# Minibinder substitutions against a bacterial hemerythrin-like protein

The target is a bacterial hemerythrin-like domain-containing protein, possibly a single domain of a longer chain.

Target sequence: MKIFEALRKDHDKQRALLKILLETQGESPTRQEYYQQLKDALATHAIAEERYFYAPLMQADETIALSRHGVAEHHQIDKLIAKLDDTEMSSPAWLAAFKQLTEKVEHHLAEEEREFFQMAGKALSEKEKHDLAEEYLAEMGS

The binder is a minibinder of 93 residues.

Starting sequence: QEEEEEDEELIIELIAKALKTMTMKEVLDKKPELFFKILELVRKYRISKKSRKRLFDAFYDFIDKARRAVREGEDDDETFEELIEDFKEEARQ

Here is the predicted structure of the unmutated complex.
Amino acid sequence: MKIFEALRKDHDKQRALLKILLETQGESPTRQEYYQQLKDALATHAIAEERYFYAPLMQADETIALSRHGVAEHHQIDKLIAKLDDTEMSSPAWLAAFKQLTEKVEHHLAEEEREFFQMAGKALSEKEKHDLAEEYLAEMGS
Amino acid sequence: QEEEEEDEELIIELIAKALKTMTMKEVLDKKPELFFKILELVRKYRISKKSRKRLFDAFYDFIDKARRAVREGEDDDETFEELIEDFKEEARQ
């Protein structure tokens, strides 16, 4: 398995969790459980992606700006999660903030899959793509 | 060679010095800025691909340990100094 395929699988998991949560109401057990799963998925993915995708990409001049942008977007997502954690889950404000998170995450994932993966594919060797996937999957499986 | 090893040691010490001016929570909040500082330094001194990987691996290991320490309420100064020394040791080998 290559690094881009591994990242896409985790992106699809995030998309599925976002969709489920948009359909929840109030402070239901379903919303509480899936929100925790989403937070865990986003946090573990972001750390592993920064280590095994973005950090290697900064080794090339043509992908440095891409790496900076991706890391900054991960931080923005973290801030939106913090806002959600400070918002009463049963309030209309929670769903409004969650929609902001959804828009940011979906924009980030689409940008990575459309632009960043293509640029990274030109900068990384086939060996690097396989080695990074192995490291990424080990990190995600622990 | 010898010149690259001196540059690597300088970068490691500069990063460690910056970390010592912060708390663990401040480091976690400023992770992107620290990431960009490391990037700036490795480019300035034209550090090899292998050494860059070692530096970023050590940096993210440090971040993971700091996150765990903060989550578990173990983010005291003694623990932070230990994490900084672990970073320096890992970045060197």

The site is almost entirely helical, running mainly from target D40 to D78, with E139 nearby. It mixes charged side chains with nonpolar ones such as I47, M58 and V71.

All structures here are predicted, and every verdict on binding is computed from them rather than measured. Each trial makes one substitution in the working design, meaning the best design so far. This begins as the starting sequence, which has no reliable placement on the target.

## Trial 1: D64->R

D64->R, in binder helix 3, is predicted to be advantageous and gives the new working design. The binder now settles into a defined pose, with R64 forming a salt bridge to target E139, although it also lies near the like charge of target R51. Reversing the charge plausibly replaces repulsion from E139 with attraction, but there is no dependable earlier pose to compare.

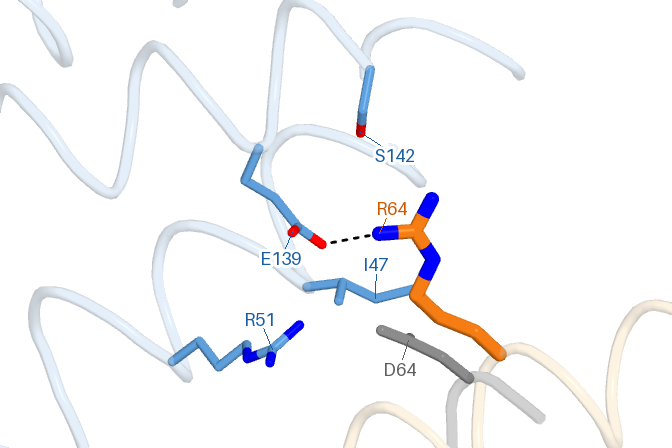
D64->R beside target I47, R51, E139 and S142, with the old side chain in gray, the new one in orange and target residues in blue. In every panel, a dashed line is a polar contact in that particular model; the text follows the consensus of the predictions, so the two can differ.

## Trial 2: K31->V

With K31->V in binder helix 2, the modelled interface deteriorates sharply. K31 forms a salt bridge with target E50, whereas the valine variant cannot be placed with confidence. Valine has neither the charge nor the reach for that pairing, which may explain the loss. The working design keeps K31.

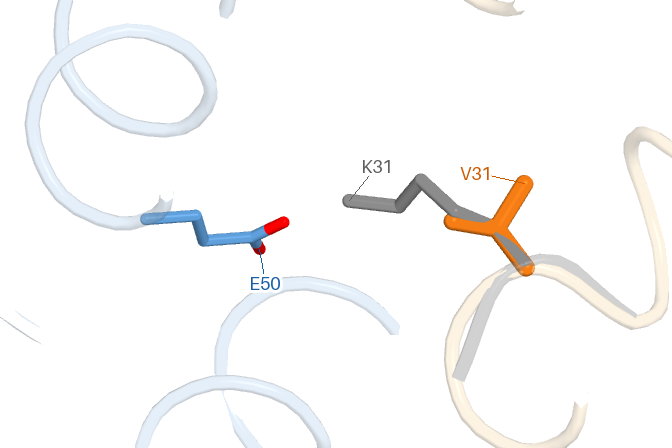
K31->V near target E50, with the variant overlaid on the working design's pose.

## Trial 3: P32->L

P32->L, also in helix 2, is predicted to be tolerated, with no real gain. Proline rests against target H75, while leucine meets V71 instead. Binder R67 picks up contact with target A43, but binder F35 loses V71. These exchanges appear to cancel out, and the substitution is not kept.

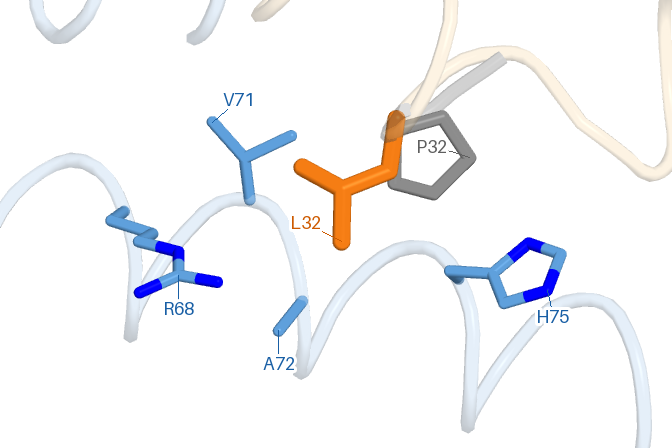
P32->L with target R68, V71, A72 and H75.

## Trial 4: Y60->H

Y60->H, in helix 3, is predicted to be very damaging. The binder's tyrosine hydrogen-bonds to target E50 and lies against both E50 and R51. With histidine, no convincing pose remains. Its ring can also donate a hydrogen bond, but is probably too short to stand in for tyrosine, so Y60 stays.

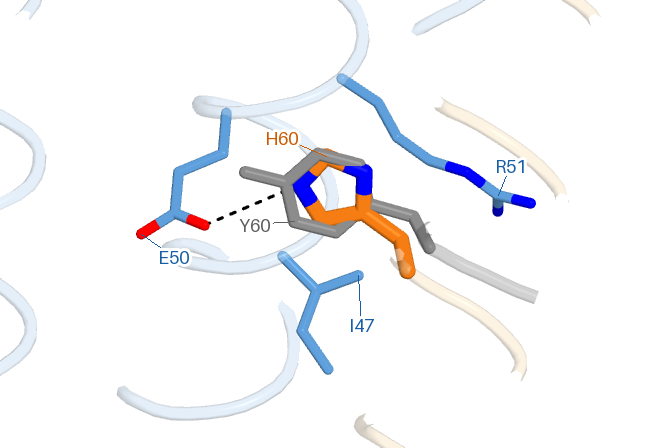
Y60->H with target I47, E50 and R51.

## Trial 5: R52->W

The modelled interface is essentially unchanged by R52->W in helix 3. Arginine touches target Q59 and hydrogen-bonds to it. Tryptophan gives up the bond but spreads across target A55, M58 and Q59. The broader nonpolar contact brings no net benefit, and R52 is retained.

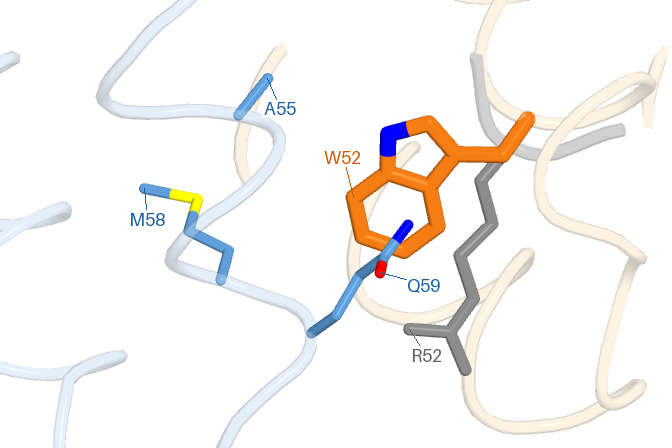
R52->W with target A55, M58 and Q59.

## Trial 6: P32->A

P32->A is predicted to be highly advantageous and is carried forward. Alanine touches target H75 just as proline does, so the differences lie elsewhere. Binder F36 now meets target A72, L39 meets R68 and I63 meets I47, while binder R67 loses a salt bridge to target D78.

Alanine suits a helix better than proline, but so does leucine, which brings no gain here. The likely advantage is a small side chain that lets the binder's other nonpolar residues settle against the target.

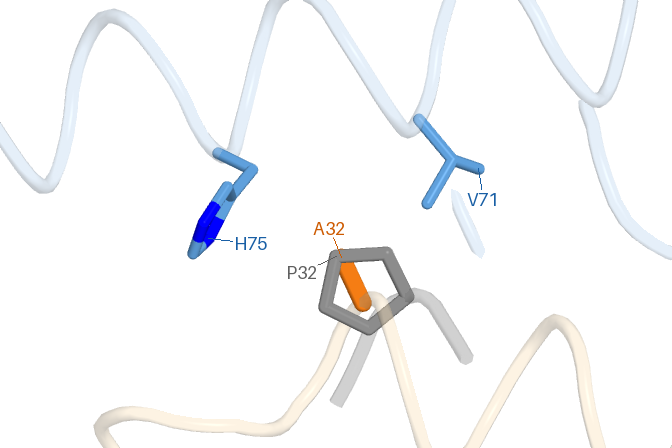
P32->A with target V71 and H75.

## Trial 7: D57->E

D57->E, in helix 3, is predicted to be very harmful. Both side chains touch target R51, but only aspartate forms a salt bridge with it, and glutamate comes close to the like charge of target E135. Binder F35 also shifts from target A55 to M58. One extra methylene seems enough to misplace the charge, and the working design keeps D57.

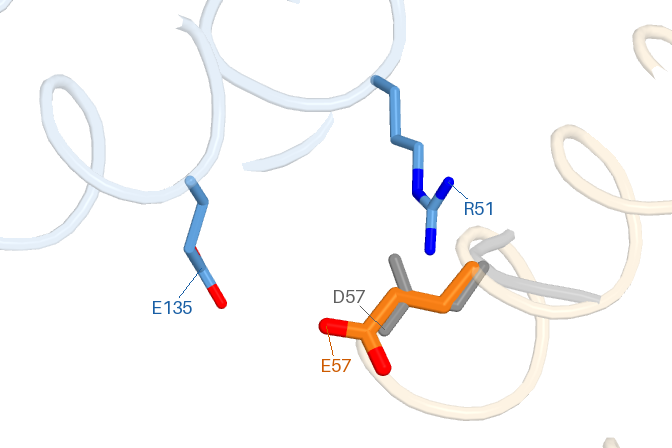
D57->E with target R51 and E135.

## Trial 8: K31->Y

The modelled interface deteriorates severely with K31->Y. The salt bridge from binder K31 to target E50 is gone, and the pose becomes uncertain. Since both a small branched residue and a large aromatic one have this effect, the position probably needs lysine's positive charge on a flexible chain. K31 remains.

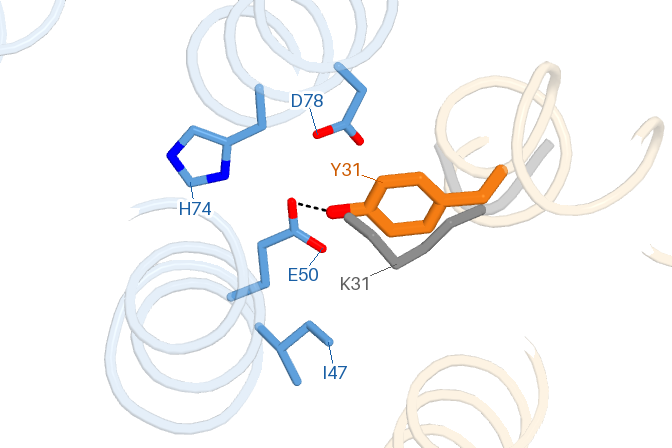
K31->Y with target I47, E50, H74 and D78.

## Trial 9: Y60->R

Y60->R is predicted to be strongly damaging and is discarded. Tyrosine's hydrogen bond to target E50 and its packing on E50 and R51 give way to a complex with no dependable pose. Arginine could in principle pair with E50, but it lacks the rigid ring and would bring positive charge toward R51.

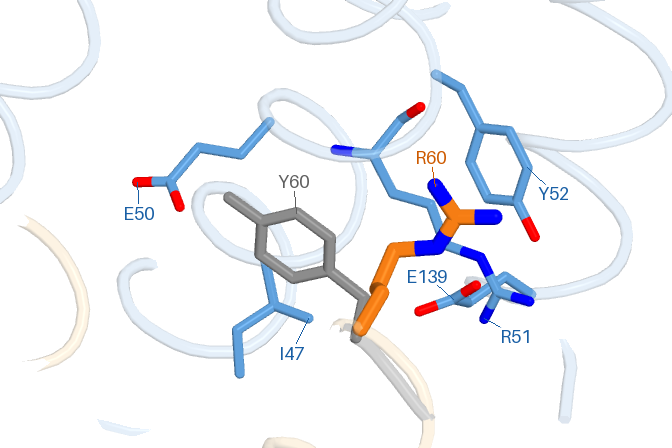
Y60->R overlaid on the working design's pose, with target I47, E50, R51, Y52 and E139.

## Trial 10: R67->Y

With R67->Y in helix 3, the modelled interface improves greatly, and tyrosine joins the working design. Arginine forms a salt bridge with target D40 and touches A43. Tyrosine holds D40 through a hydrogen bond and lies across A43, T44 and I47. It seems to suit this patch because its ring covers a largely nonpolar surface while its hydroxyl still serves the acid.

Elsewhere, binder K49 trades a salt bridge with target E128 for a backbone hydrogen bond with Q59. Binder K53 loses its salt bridge to target E135, and F35 leaves A55.

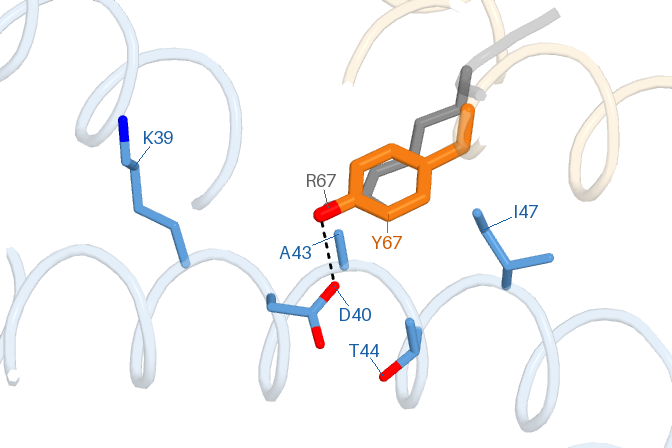
R67->Y with target K39, D40, A43, T44 and I47.

## Trial 11: R71->K

R71->K, in helix 3, is predicted to be harmless but offers no advantage. Either residue forms a salt bridge with target D40, suggesting that both supply what this position needs. A like-charge approach between binder R43 and target R68 disappears without evident benefit. The working design keeps R71.

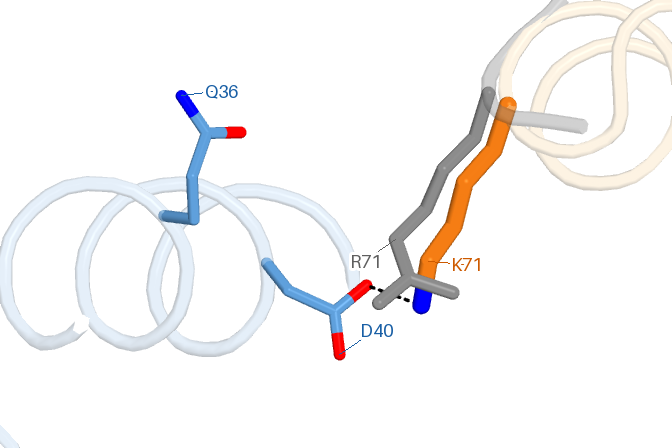
R71->K with target Q36 and D40.

## Trial 12: Y60->Q

Y60->Q is predicted to be severely harmful, so Y60 stays. Glutamine still lies against target E50 and R51, but the hydrogen bond to E50 is lost. Binder K31 leaves target I47 and gains a salt bridge with D78, K49 loses its backbone hydrogen bond with Q59, and F56 leaves M58, while F35 regains A55. Together with the histidine and arginine results, this suggests that tyrosine's combination of ring and hydroxyl holds the surrounding interface in register.

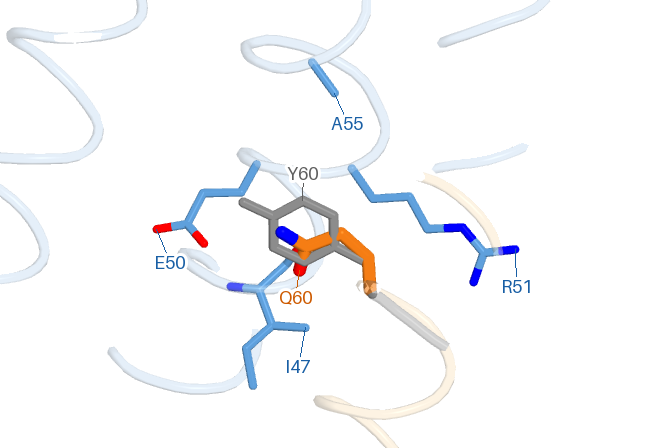
Y60->Q with target I47, E50, R51 and A55.

## Trial 13: R52->T

R52->T leaves the modelled interface about as good as before and is not adopted. Arginine now only grazes target Q59, whereas threonine rests against it. Binder F35 regains target A55, and binder R43 no longer crowds target R68. With tryptophan also tolerated earlier, position 52 appears to contribute little.

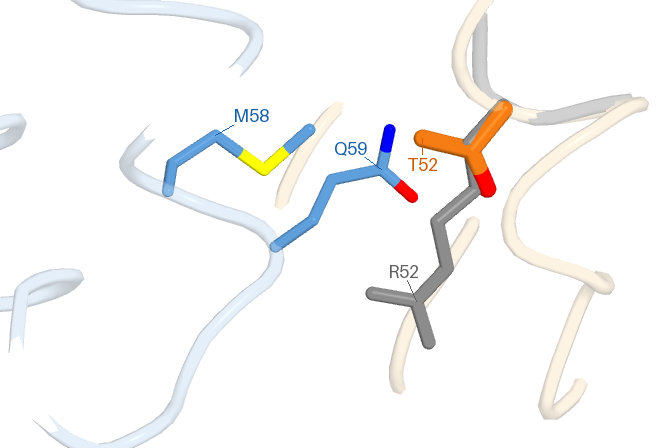
R52->T with target M58 and Q59.

## Trial 14: K50->R

K50->R, in binder helix 3, is predicted to be tolerated, with no appreciable effect. Neither side chain makes a consistent contact with the target, and the charge is conserved. The working design is unchanged.

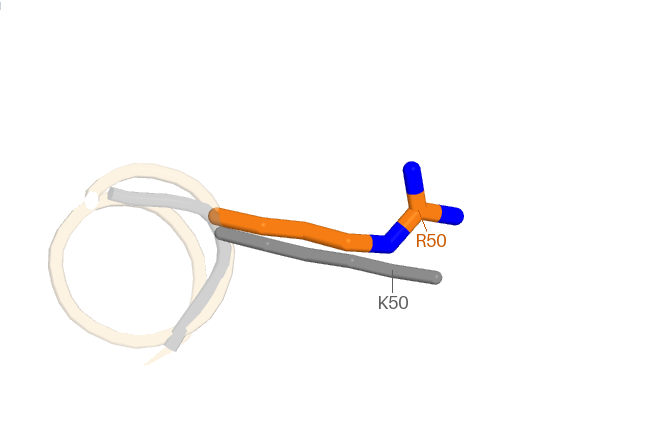
K50->R, with no target residue close enough to be drawn.

## Trial 15: D61->I

D61->I, in helix 3, is predicted to be neither helpful nor harmful. A salt bridge with target R51 becomes simple packing against that residue. Meanwhile, binder R64 gains a salt bridge with target E139 and hydrogen bonds to the E139 backbone and S142. The like-charge approaches of binder R64 to target R51 and binder R43 to target R68 also disappear. These changes may offset the lost bridge, but D61 is retained.

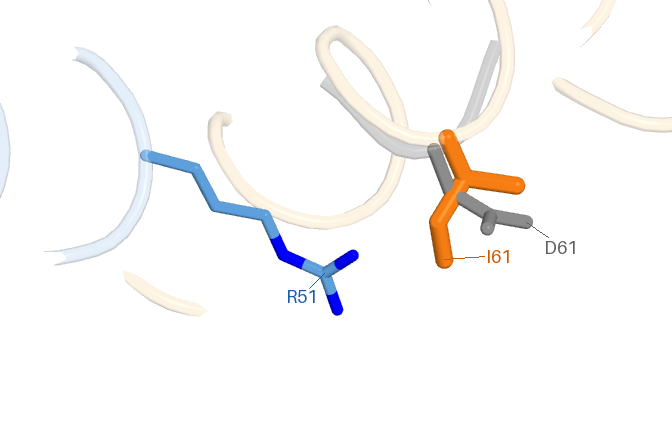
D61->I with target R51.

## Trial 16: K20->S

K20->S, in binder helix 1, is predicted to be harmless and is not carried forward. Neither lysine nor serine holds a lasting contact with the target, which fits the lack of change.

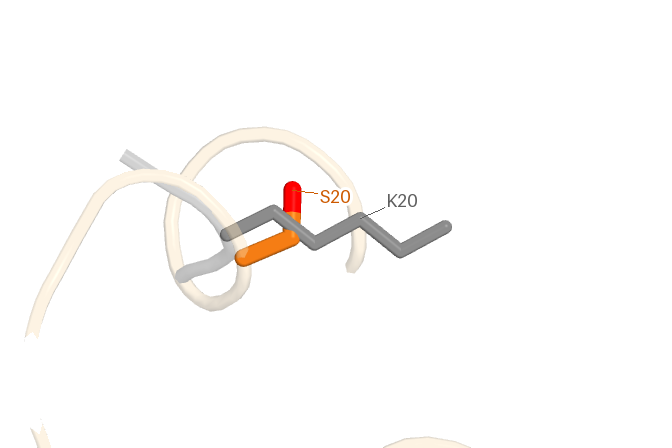
K20->S, with no target residue near enough to be shown.

## The resulting design

The best design combines D64->R, P32->A and R67->Y. Its modelled interface is far better than that of the starting design, and its pose is predicted with confidence.

Final sequence: QEEEEEDEELIIELIAKALKTMTMKEVLDKKAELFFKILELVRKYRISKKSRKRLFDAFYDFIRKAYRAVREGEDDDETFEELIEDFKEEARQ

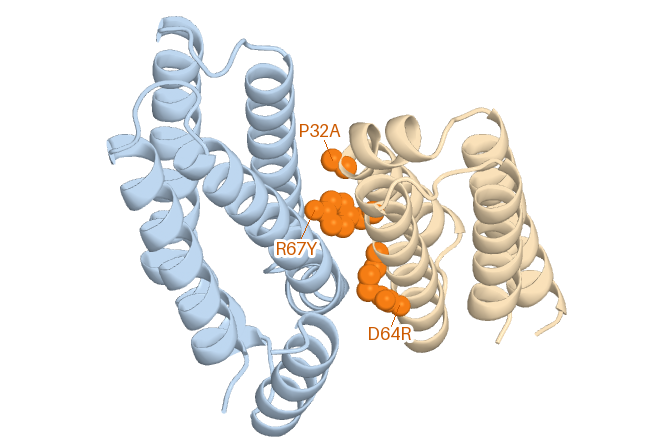
The whole final complex, with the target in pale blue, the binder in pale orange and side chains that differ from the start as orange spheres.

## What the predictions favor for this target

The predictions favor a binder that engages target E50 and R51 precisely. Binder K31 pairs with E50, Y60 hydrogen-bonds to E50 while lying against both residues, and D57 pairs with R51. These positions are best left as lysine, tyrosine and aspartate, since every replacement tried is predicted to be very damaging, even the conservative D57->E.

Toward target D40, they favor tyrosine at binder 67, covering A43, T44 and I47, with either arginine or lysine at 71. Arginine is preferred to aspartate at binder 64, near target E139, although the final model shows packing there rather than a salt bridge.

Against target H75, binder 32 does best with a small alanine rather than proline or leucine. Binder F35, F36, L39, F56 and I63 supply nonpolar packing across target I47, A55, M58, I64, R68, V71 and A72, though none is tested directly. Binder positions 20, 50, 52 and 61 accept the substitutions tried without predicted gain. The main things to avoid are bulk at 32 and any loss or displacement of the contacts from 31, 57 and 60.